# Mutating a minibinder against bacterial glycine cleavage system H protein

Target, glycine cleavage system H protein: MNLPNDCLYTPADQWLRREGDVLTIGITEYGQNELGELVLVELPEAGTNVRAGASFGVVESVKSVSELVSPIAGKVVSSNEAVAGEPTLVNDSPFEEGWLVRIAIEGELPTGLMSPAAYAAFRKL

Starting binder: SRYRRYMSPEELAIYDEFKRLIEYRQALRRGEVPPDPELLAREEEIRLYFQSKGIMERAKRAERARR

Computed backbone of the complex, before any changes:
Amino acid sequence: MNLPNDCLYTPADQWLRREGDVLTIGITEYGQNELGELVLVELPEAGTNVRAGASFGVVESVKSVSELVSPIAGKVVSSNEAVAGEPTLVNDSPFEEGWLVRIAIEGELPTGLMSPAAYAAFRKL
Amino acid sequence: SRYRRYMSPEELAIYDEFKRLIEYRQALRRGEVPPDPELLAREEEIRLYFQSKGIMERAKRAERARR
């Protein structure tokens, strides 16, 4: 239902929130509902370098195992250990307690990121 | 879990078993328990069970309707 105005969005149902050169990445409300209840979330160690389009982690539900693919290149500043310990935070609080990873980038954001309105239209929300 | 309201008592019991099997698999990866192929096979069997019953799709649709 809610799409924070301080975020950009991807077609893979991820949100990005920027604070300086660090982006926080999570899964949207729509995305968590599509995935179902998560039973396992695996996230990278701090200091890991991630390329755009590369997997930074894994989410599992009873339905499936899905890779978390990064929309950006950078270095992992931190991963959300609370989510690793309690995967349902992603389902219950996707934009707040359920964030996944914080990545330090150099330079500009990639093209193709969506505004809240564009994402809402994309998913017919 | 909020999805529990969309499962029967039988489905909930199987789902709880599934979560324990995930814990087992993680303990196996850490070297804390011995390998048990029957437990790994059971985890896959449960995934197929829920896939065949369409429970996750039913719950997903109901959650969207509540919005």
């Amino acid at each position: 239902m809610n799409l924070p105005n301080d975020c950009l969005y991807t077609p893979a149902d991820q949100w990005l929130r920027r604070e300086g050169d660090v982006l926080t990445i999570g899964i949207t409300e729509y995305g968590q509902n599509e995935l179902g209840e998560l039973v396992l979330v695996e996230l990278p160690e701090a200091g890991t370098n991630v390329r755009a389009g590369a997997s930074f982690g894994v989410v599992e539900s009873v339905k499936s195992v899905s890779e978390l693919v990064s929309p950006i290149a950078g270095k992992v500043v931190s991963s959300n250990e609370a989510v690793a310990g309690e995967p349902t935070l992603v389902n219950d609080s996707p934009f707040e307690e359920g964030w996944l990873v914080r990545i330090a980038i150099e330079g500009e954001l990639p093209t193709g990121l969506m505004s809240p309105a564009a994402y809402a239209a994309f998913r017919k929300l | 879990s909020r999805y529990r309201r969309y499962m029967s008592p039988e489905e909930l019991a199987i789902y709880d078993e599934f979560k324990r099997l995930i814990e087992y698999r993680q303990a196996l990866r850490r070297g804390e328990v011995p390998p048990d192929p029957e437990l790994l096979a059971r985890e896959e069997e449960i995934r197929l069970y829920f896939q065949s019953k369409g429970i996750m799709e039913r719950a997903k649709r109901a959650e969207r309707a509540r919005r």

All structures and outcomes below are model predictions, and none has been checked by experiment.

## 1. I22L and E63D

In the starting binder, the first template, I22 rested against target V39, while E63 only grazed target N33. Computed binding fell sharply with I22L and E63D. L22 reached target V39 and L40, but D63 made no lasting contact, and binder E57 lost its salt bridge to target K63. Either mutation could have been responsible.

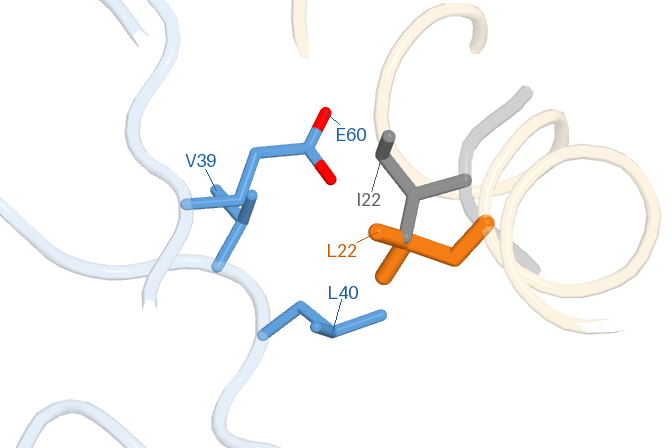
I22L near target V39, L40 and E60, with the old side chain gray, the new one orange and target residues blue. Only one of the repeated predictions is pictured each time, with dashes for its possible hydrogen bonds; the discussion ignores those that don't recur across predictions.

## 2. F18Y, R47E and E63D

Binder F18 lay against target V39 and V62. R47 formed a salt bridge with target E60 and hydrogen-bonded to the backbone of target S61 and V62, while E63 was peripheral. The modelled interaction became much weaker, and the variant could not be placed reliably. A hydroxyl among the valines and an acid facing an acid were both plausible causes.

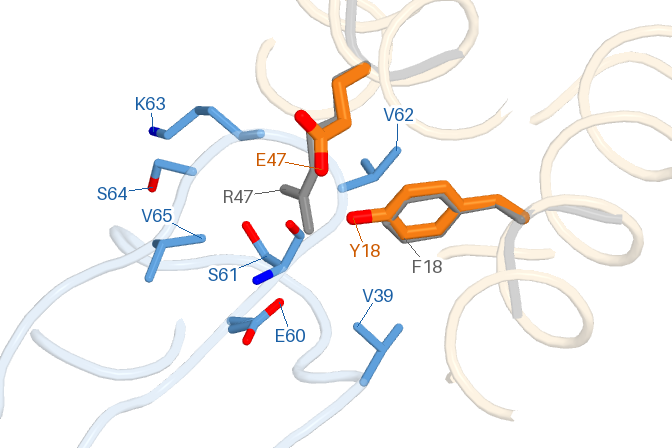
F18Y and R47E laid onto the template's pose, near target V39, E60, S61 and V62.

## 3. F18Y, K19Y and R67L

Binder F18 and K19 both touched target V39, and R67 brushed target M1 and E29. This variant came out far behind in the prediction, with no dependable binding position. The recurrence of F18Y suggested that the valine patch might not accommodate a hydroxyl, though neither variant isolated it.

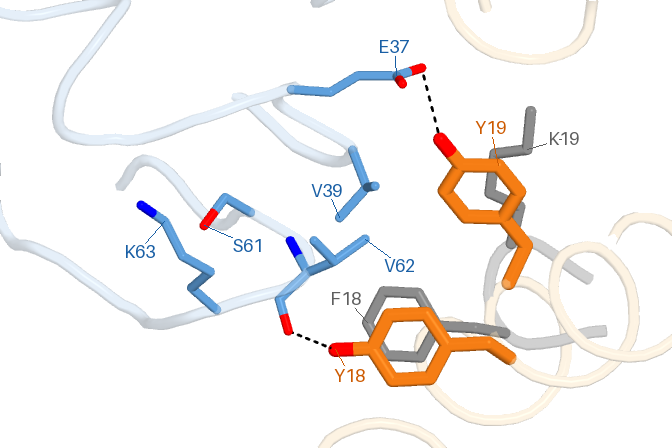
F18Y and K19Y near target E37, V39 and V62.

## 4. F18S and E63L

These mutations replaced the binder ring covering target V39 and V62 and a glutamate at the fringe of target N33. The predicted effect was strongly negative, and the binder's placement became uncertain. Serine was probably too small and polar to cover the valines.

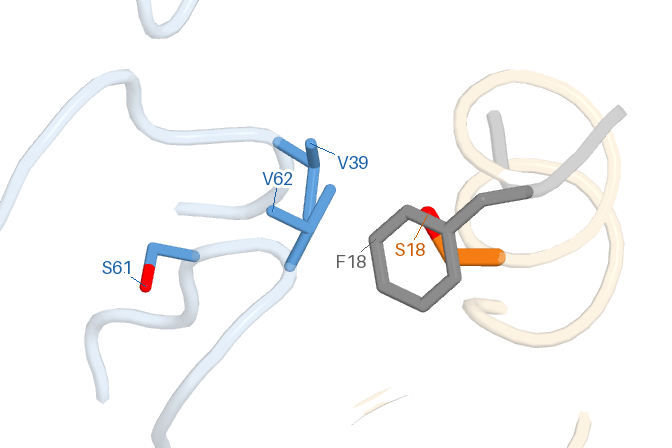
F18S near target V39, S61 and V62.

## 5. I22V and L28A

Binder I22 sat on target V39, whereas L28 had no persistent target contact. Computed binding went up, and this variant became the template. V22 kept the V39 contact and A28 stayed off the target. Elsewhere, binder R2 traded a hydrogen bond to target Q32 for salt bridges with target E29 and D92. The binder may have settled slightly differently, but neither mutation could be credited alone.

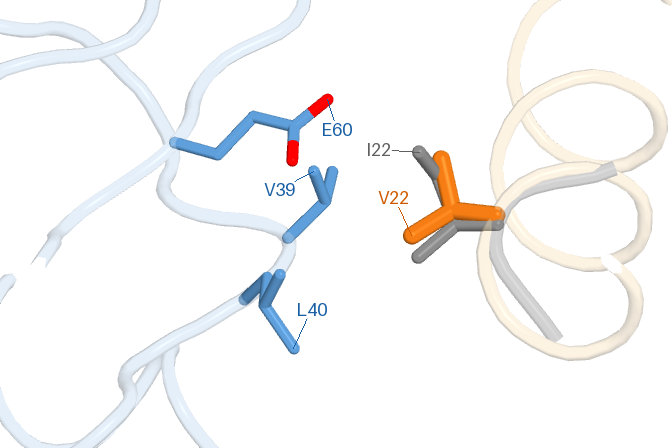
I22V near target V39, L40 and E60.

## 6. F18E, R25K and E57Q

Binder F18 covered the target valines, R25 paired with target E60, and E57 paired with target K63. The mutations were predicted to weaken binding greatly, and no trustworthy arrangement emerged. Placing a charge on a hydrophobic patch was probably costly, although both salt-bridging residues had changed too.

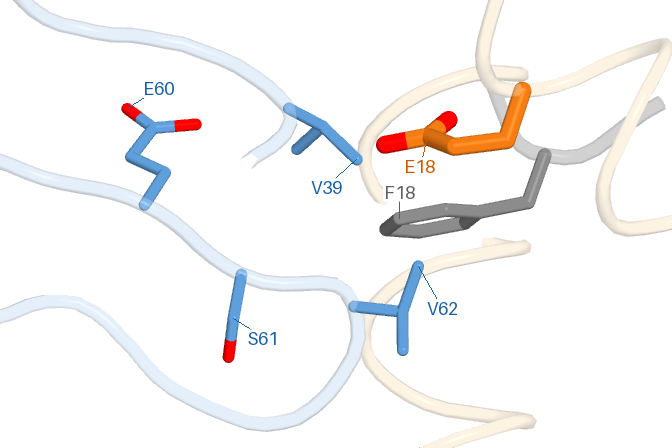
F18E near target V39, E60 and V62.

## 7. Y3F, R4I and R29A

Binder Y3 hydrogen-bonded to target Q32 and N33 and leaned on target G36, E37 and N91. R4 skimmed target E37, and R29 paired with target E42. The variant came out behind in the prediction. F3 kept the packing but lacked the hydrogen-bonding hydroxyl, I4 remained marginal, and A29 lost the salt bridge. The missing polar contacts likely explained the decline.

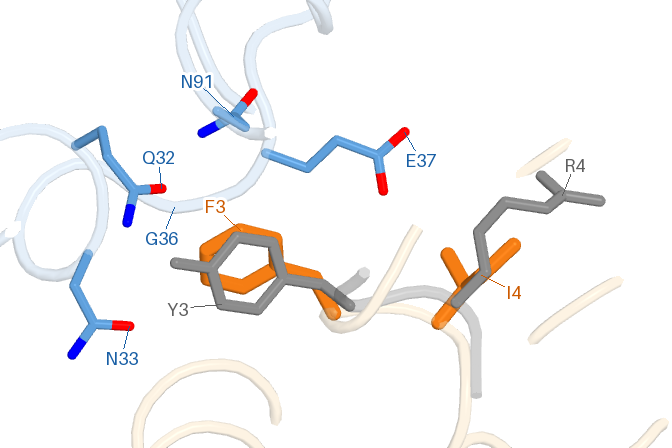
Y3F and R4I near target Q32, N33, G36, E37 and N91.

## 8. R25Y and Q26A

Binder R25 formed a salt bridge with target E60, while Q26 touched target L40 and hydrogen-bonded to target E42. Computed binding dropped steeply. Y25 found no stable partner, and A26 retained only the L40 contact. Two neighboring target acids had lost binder partners, a probable reason for the drop.

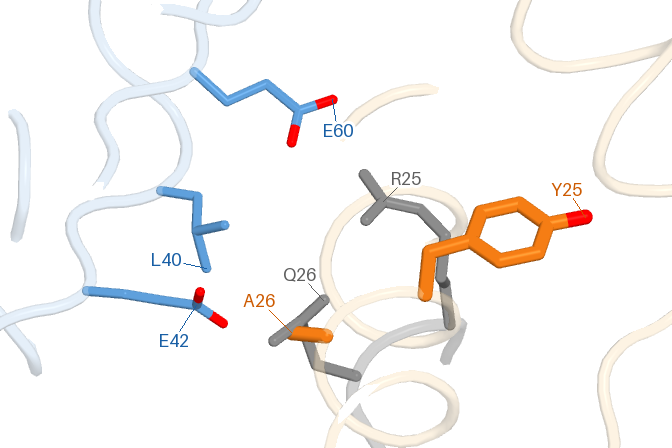
R25Y and Q26A near target L40, E42 and E60.

## 9. R2L, K19Y and E57K

All three original binder residues made salt bridges: R2 with target E29 and D92, K19 with target E37, and E57 with target K63. The modelled interaction got far weaker, and the binder docked differently. L2 lost contact, Y19 met target E60 and V62, and the K57 backbone hydrogen-bonded to target E42. Those charge pairs may have helped set the original orientation.

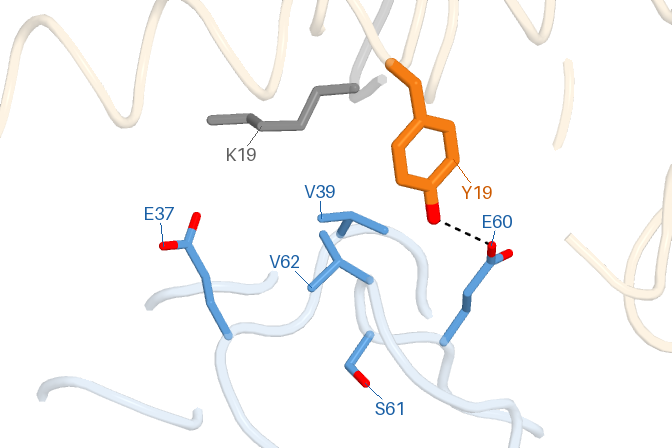
K19Y near target E37, V39, E60 and V62.

## 10. R2S and Y3E

Binder R2 engaged target E29, N91 and D92, and Y3 hydrogen-bonded to target Q32 and N33. The predicted effect was negative. S2 made no consistent contact. E3 hydrogen-bonded to the backbone of target E37 but also sat close to its negative charge. Removing a base and adding an acid probably suited this acidic region poorly.

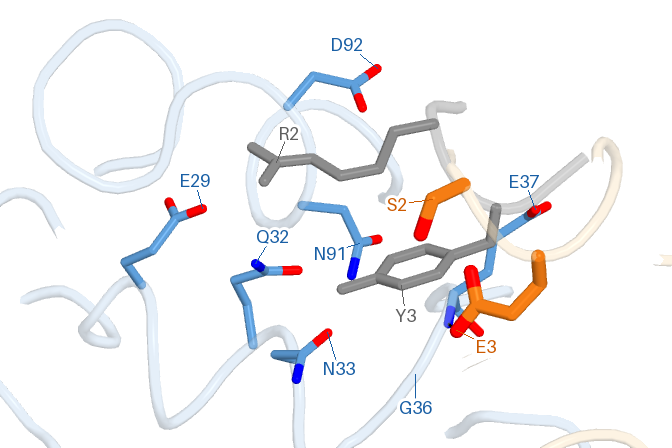
R2S and Y3E near target E29, Q32, N33, E37 and D92.

## 11. Y15L, K60Q and A62E

Binder Y15 hydrogen-bonded to target E37 and touched target V62. K60 lay along target N33, E34 and G36, close to the like-charged target K63, while A62 had no regular contact. Computed binding rose substantially, making this variant the template.

Binder Q60 hydrogen-bonded to target K63 and to the backbone of target N33 and E34, and binder M56 and E57 gained packing against target K63. L15 made only glancing contact and E62 none that lasted. Replacing repulsion with a hydrogen bond was the likeliest explanation, though K60Q was not tested alone.

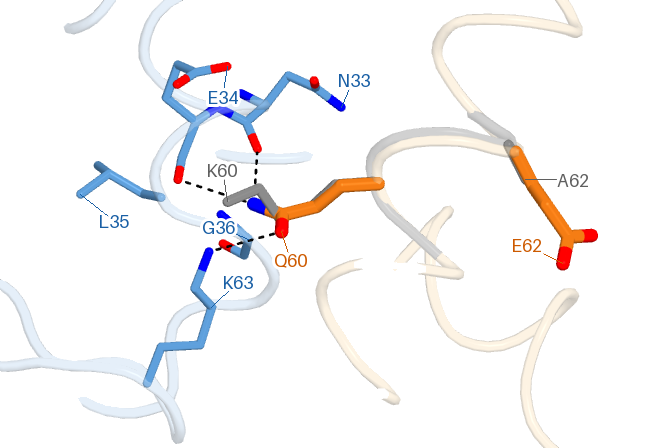
K60Q and A62E near target N33, E34, G36 and K63.

## 12. R47E and Q60K

Binder R47 held target E60, S61 and V62, and Q60 hydrogen-bonded to target N33, E34 and K63. This pair of mutations was predicted to weaken binding. E47 lost the arginine's bonds and sat near target E60, while the restored binder lysine again approached target K63. Both like-charge pairings probably contributed.

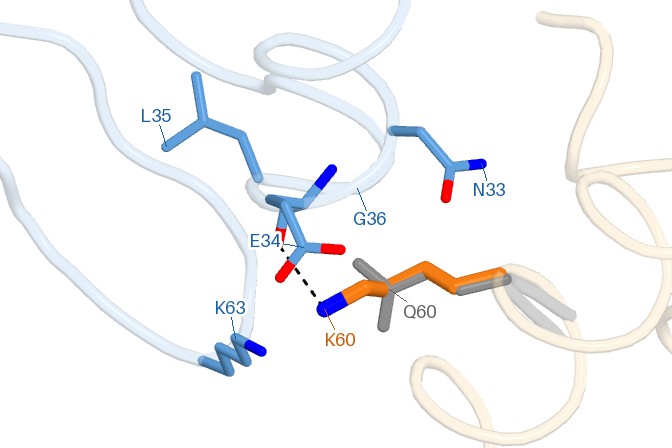
Q60K near target N33, E34, G36 and K63.

## 13. R4N, V22T and E57A

Binder R4 hardly reached target E37, V22 nestled against target V39 and L40, and E57 formed a salt bridge with target K63. The variant finished far behind in the prediction. N4 and T22 kept similar contacts, but A57 lost its partner. The missing salt bridge was a likely cost, and threonine's hydroxyl beside hydrophobic residues may have added another.

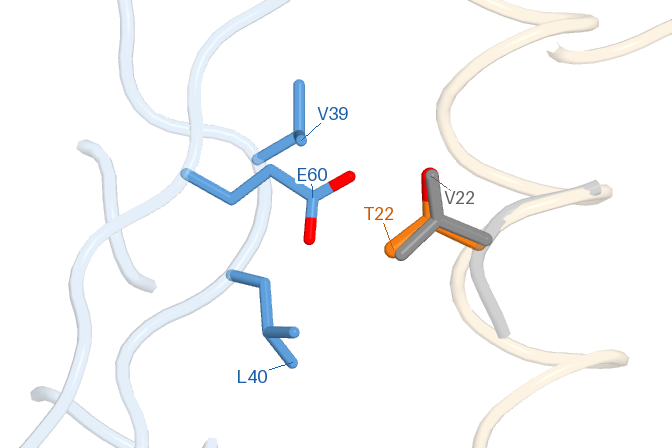
V22T near target V39, L40 and E60.

## 14. R25N and Q60D

Binder R25 paired with target E60, and binder Q60 linked target K63 to the backbone of target N33 and E34. The modelled interaction weakened greatly. N25 had no enduring contact, and D60 only grazed target N33. Both side chains were probably too short, and aspartate, despite complementing target K63 in charge, could not donate hydrogen bonds as glutamine had.

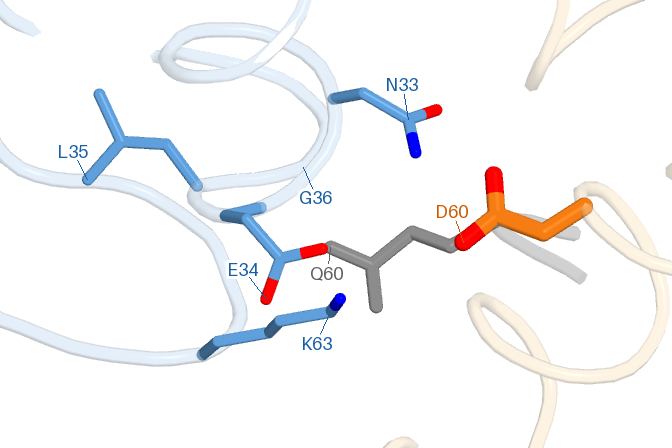
Q60D near target N33, E34, G36 and K63.

## 15. S1A and I46N

Binder S1 hydrogen-bonded to target E37 and touched target T88, while I46 lay at the edge of target V62. Computed binding went down. A1 instead made a backbone hydrogen bond to target D92, and N46 lost contact. Neighboring binder R47 also let go of target V62, hinting that I46 had helped position it.

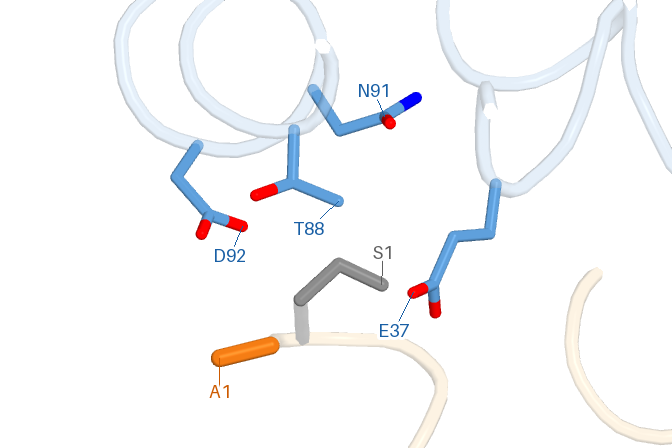
S1A near target E37, T88, N91 and D92.

## 16. R2D, R47E and Q60R

Binder R2 paired with target E29 and D92, R47 paired with target E60, and Q60 hydrogen-bonded to target K63. The predicted effect was severely negative, leaving the binder without a credible placement. In the template's orientation, every new side chain would have faced a like charge, so repulsion was a reasonable explanation.

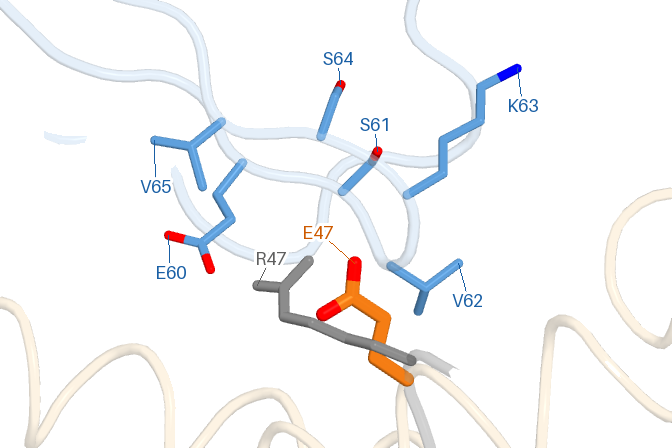
R47E near target E60, S61 and V62.

## 17. V22A, F50L and R67Q

Binder V22 touched target V39 and L40, F50 rested on target V62, and R67 formed a salt bridge with target E29. Computed binding decreased markedly. A22 kept only L40, L50 still reached V62, and Q67 lost its partner. Thinner cover over the target valines probably mattered, alongside the lost charge pair.

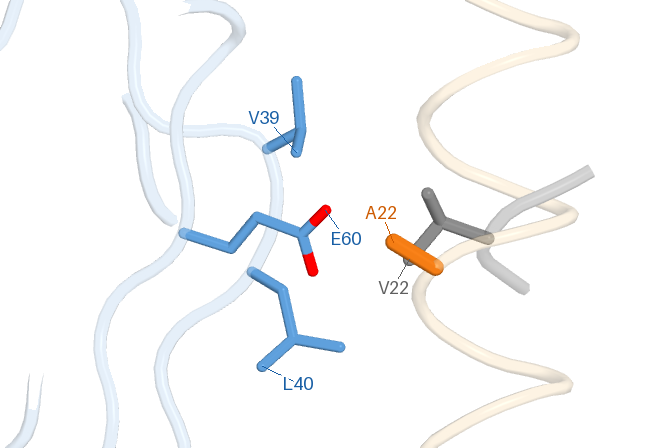
V22A near target V39, L40 and E60.

## 18. Y3L, F18Y and R47E

Binder Y3 hydrogen-bonded to target Q32 and N33, F18 covered target V39 and V62, and R47 paired with target E60. The variant fell far behind in the prediction and had no reliable docking position. R47E had left the binder in place in variant 12, pointing toward an additional cost from F18Y or Y3L.

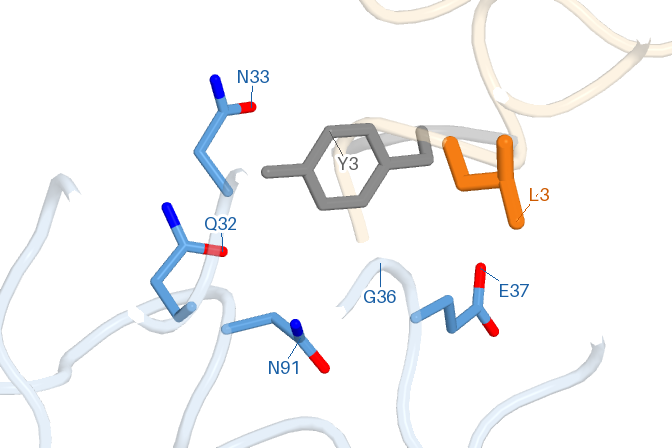
Y3L near target Q32, N33, G36, E37 and N91.

## 19. V22I and R47K

Binder V22 contacted target V39 and L40, while R47 bonded to target E60 and the backbone of target S61 and V62. Computed binding was essentially unchanged, and the template stayed. I22 touched only L40, and K47 only V62. The contacts did not explain why losing those bonds was tolerated, though keeping a positive charge may have helped.

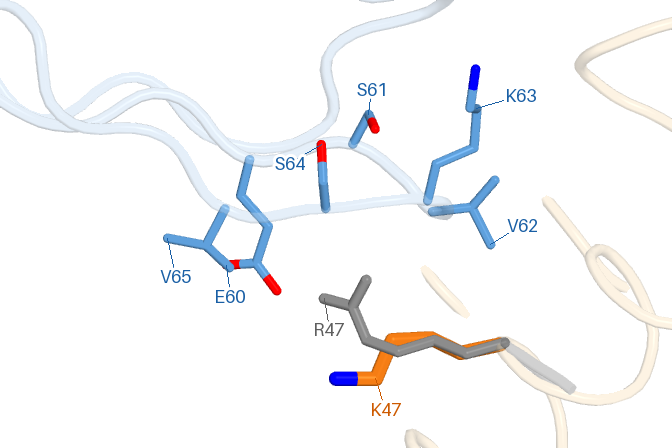
R47K near target E60, S61 and V62.

## What this target wants from a binder

The best design was variant 11, carrying Y15L, I22V, L28A, K60Q and A62E, and its predicted binding was much stronger than the starting binder's.

Final binder: SRYRRYMSPEELAILDEFKRLVEYRQAARRGEVPPDPELLAREEEIRLYFQSKGIMERAQREERARR

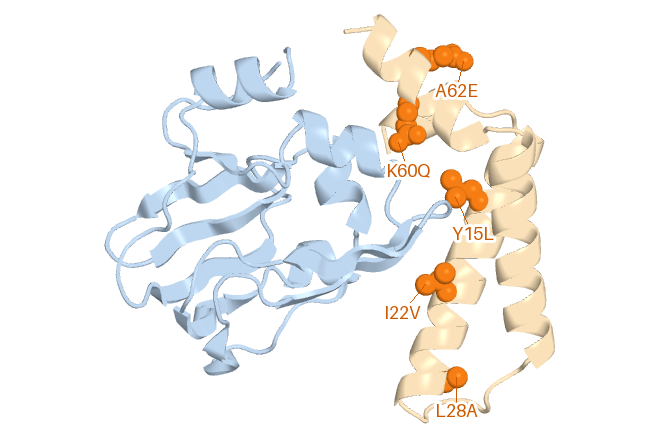
The final complex, with the target pale blue, the binder pale orange and side chains that differ from the start as orange spheres.

Because mutations came in groups, individual preferences remained inferences. The predictions favored hydrophobic cover over target V39, L40 and V62, supplied by binder F18, V22 and F50. Every variant that changed F18 lost a reliable placement. Binder position 22 appeared to suit valine or isoleucine, while variants with leucine, threonine or alanine fared poorly.

Around that patch, the predictions favored positive binder residues facing target acids: R2 at E29 and D92, R25 at E60, and R29 at E42. Binder position 47 tolerated arginine or lysine, and binder Y3 supplied both packing and hydrogen bonds to target Q32 and N33. Near target K63, the favored binder pair was an acidic E57 and a neutral, hydrogen-bonding Q60.

The changes to avoid, according to the predictions, were polar groups on the hydrophobic patch, acids at binder positions 2, 3 and 47, bases near target K63, and side chains too short to reach their partners.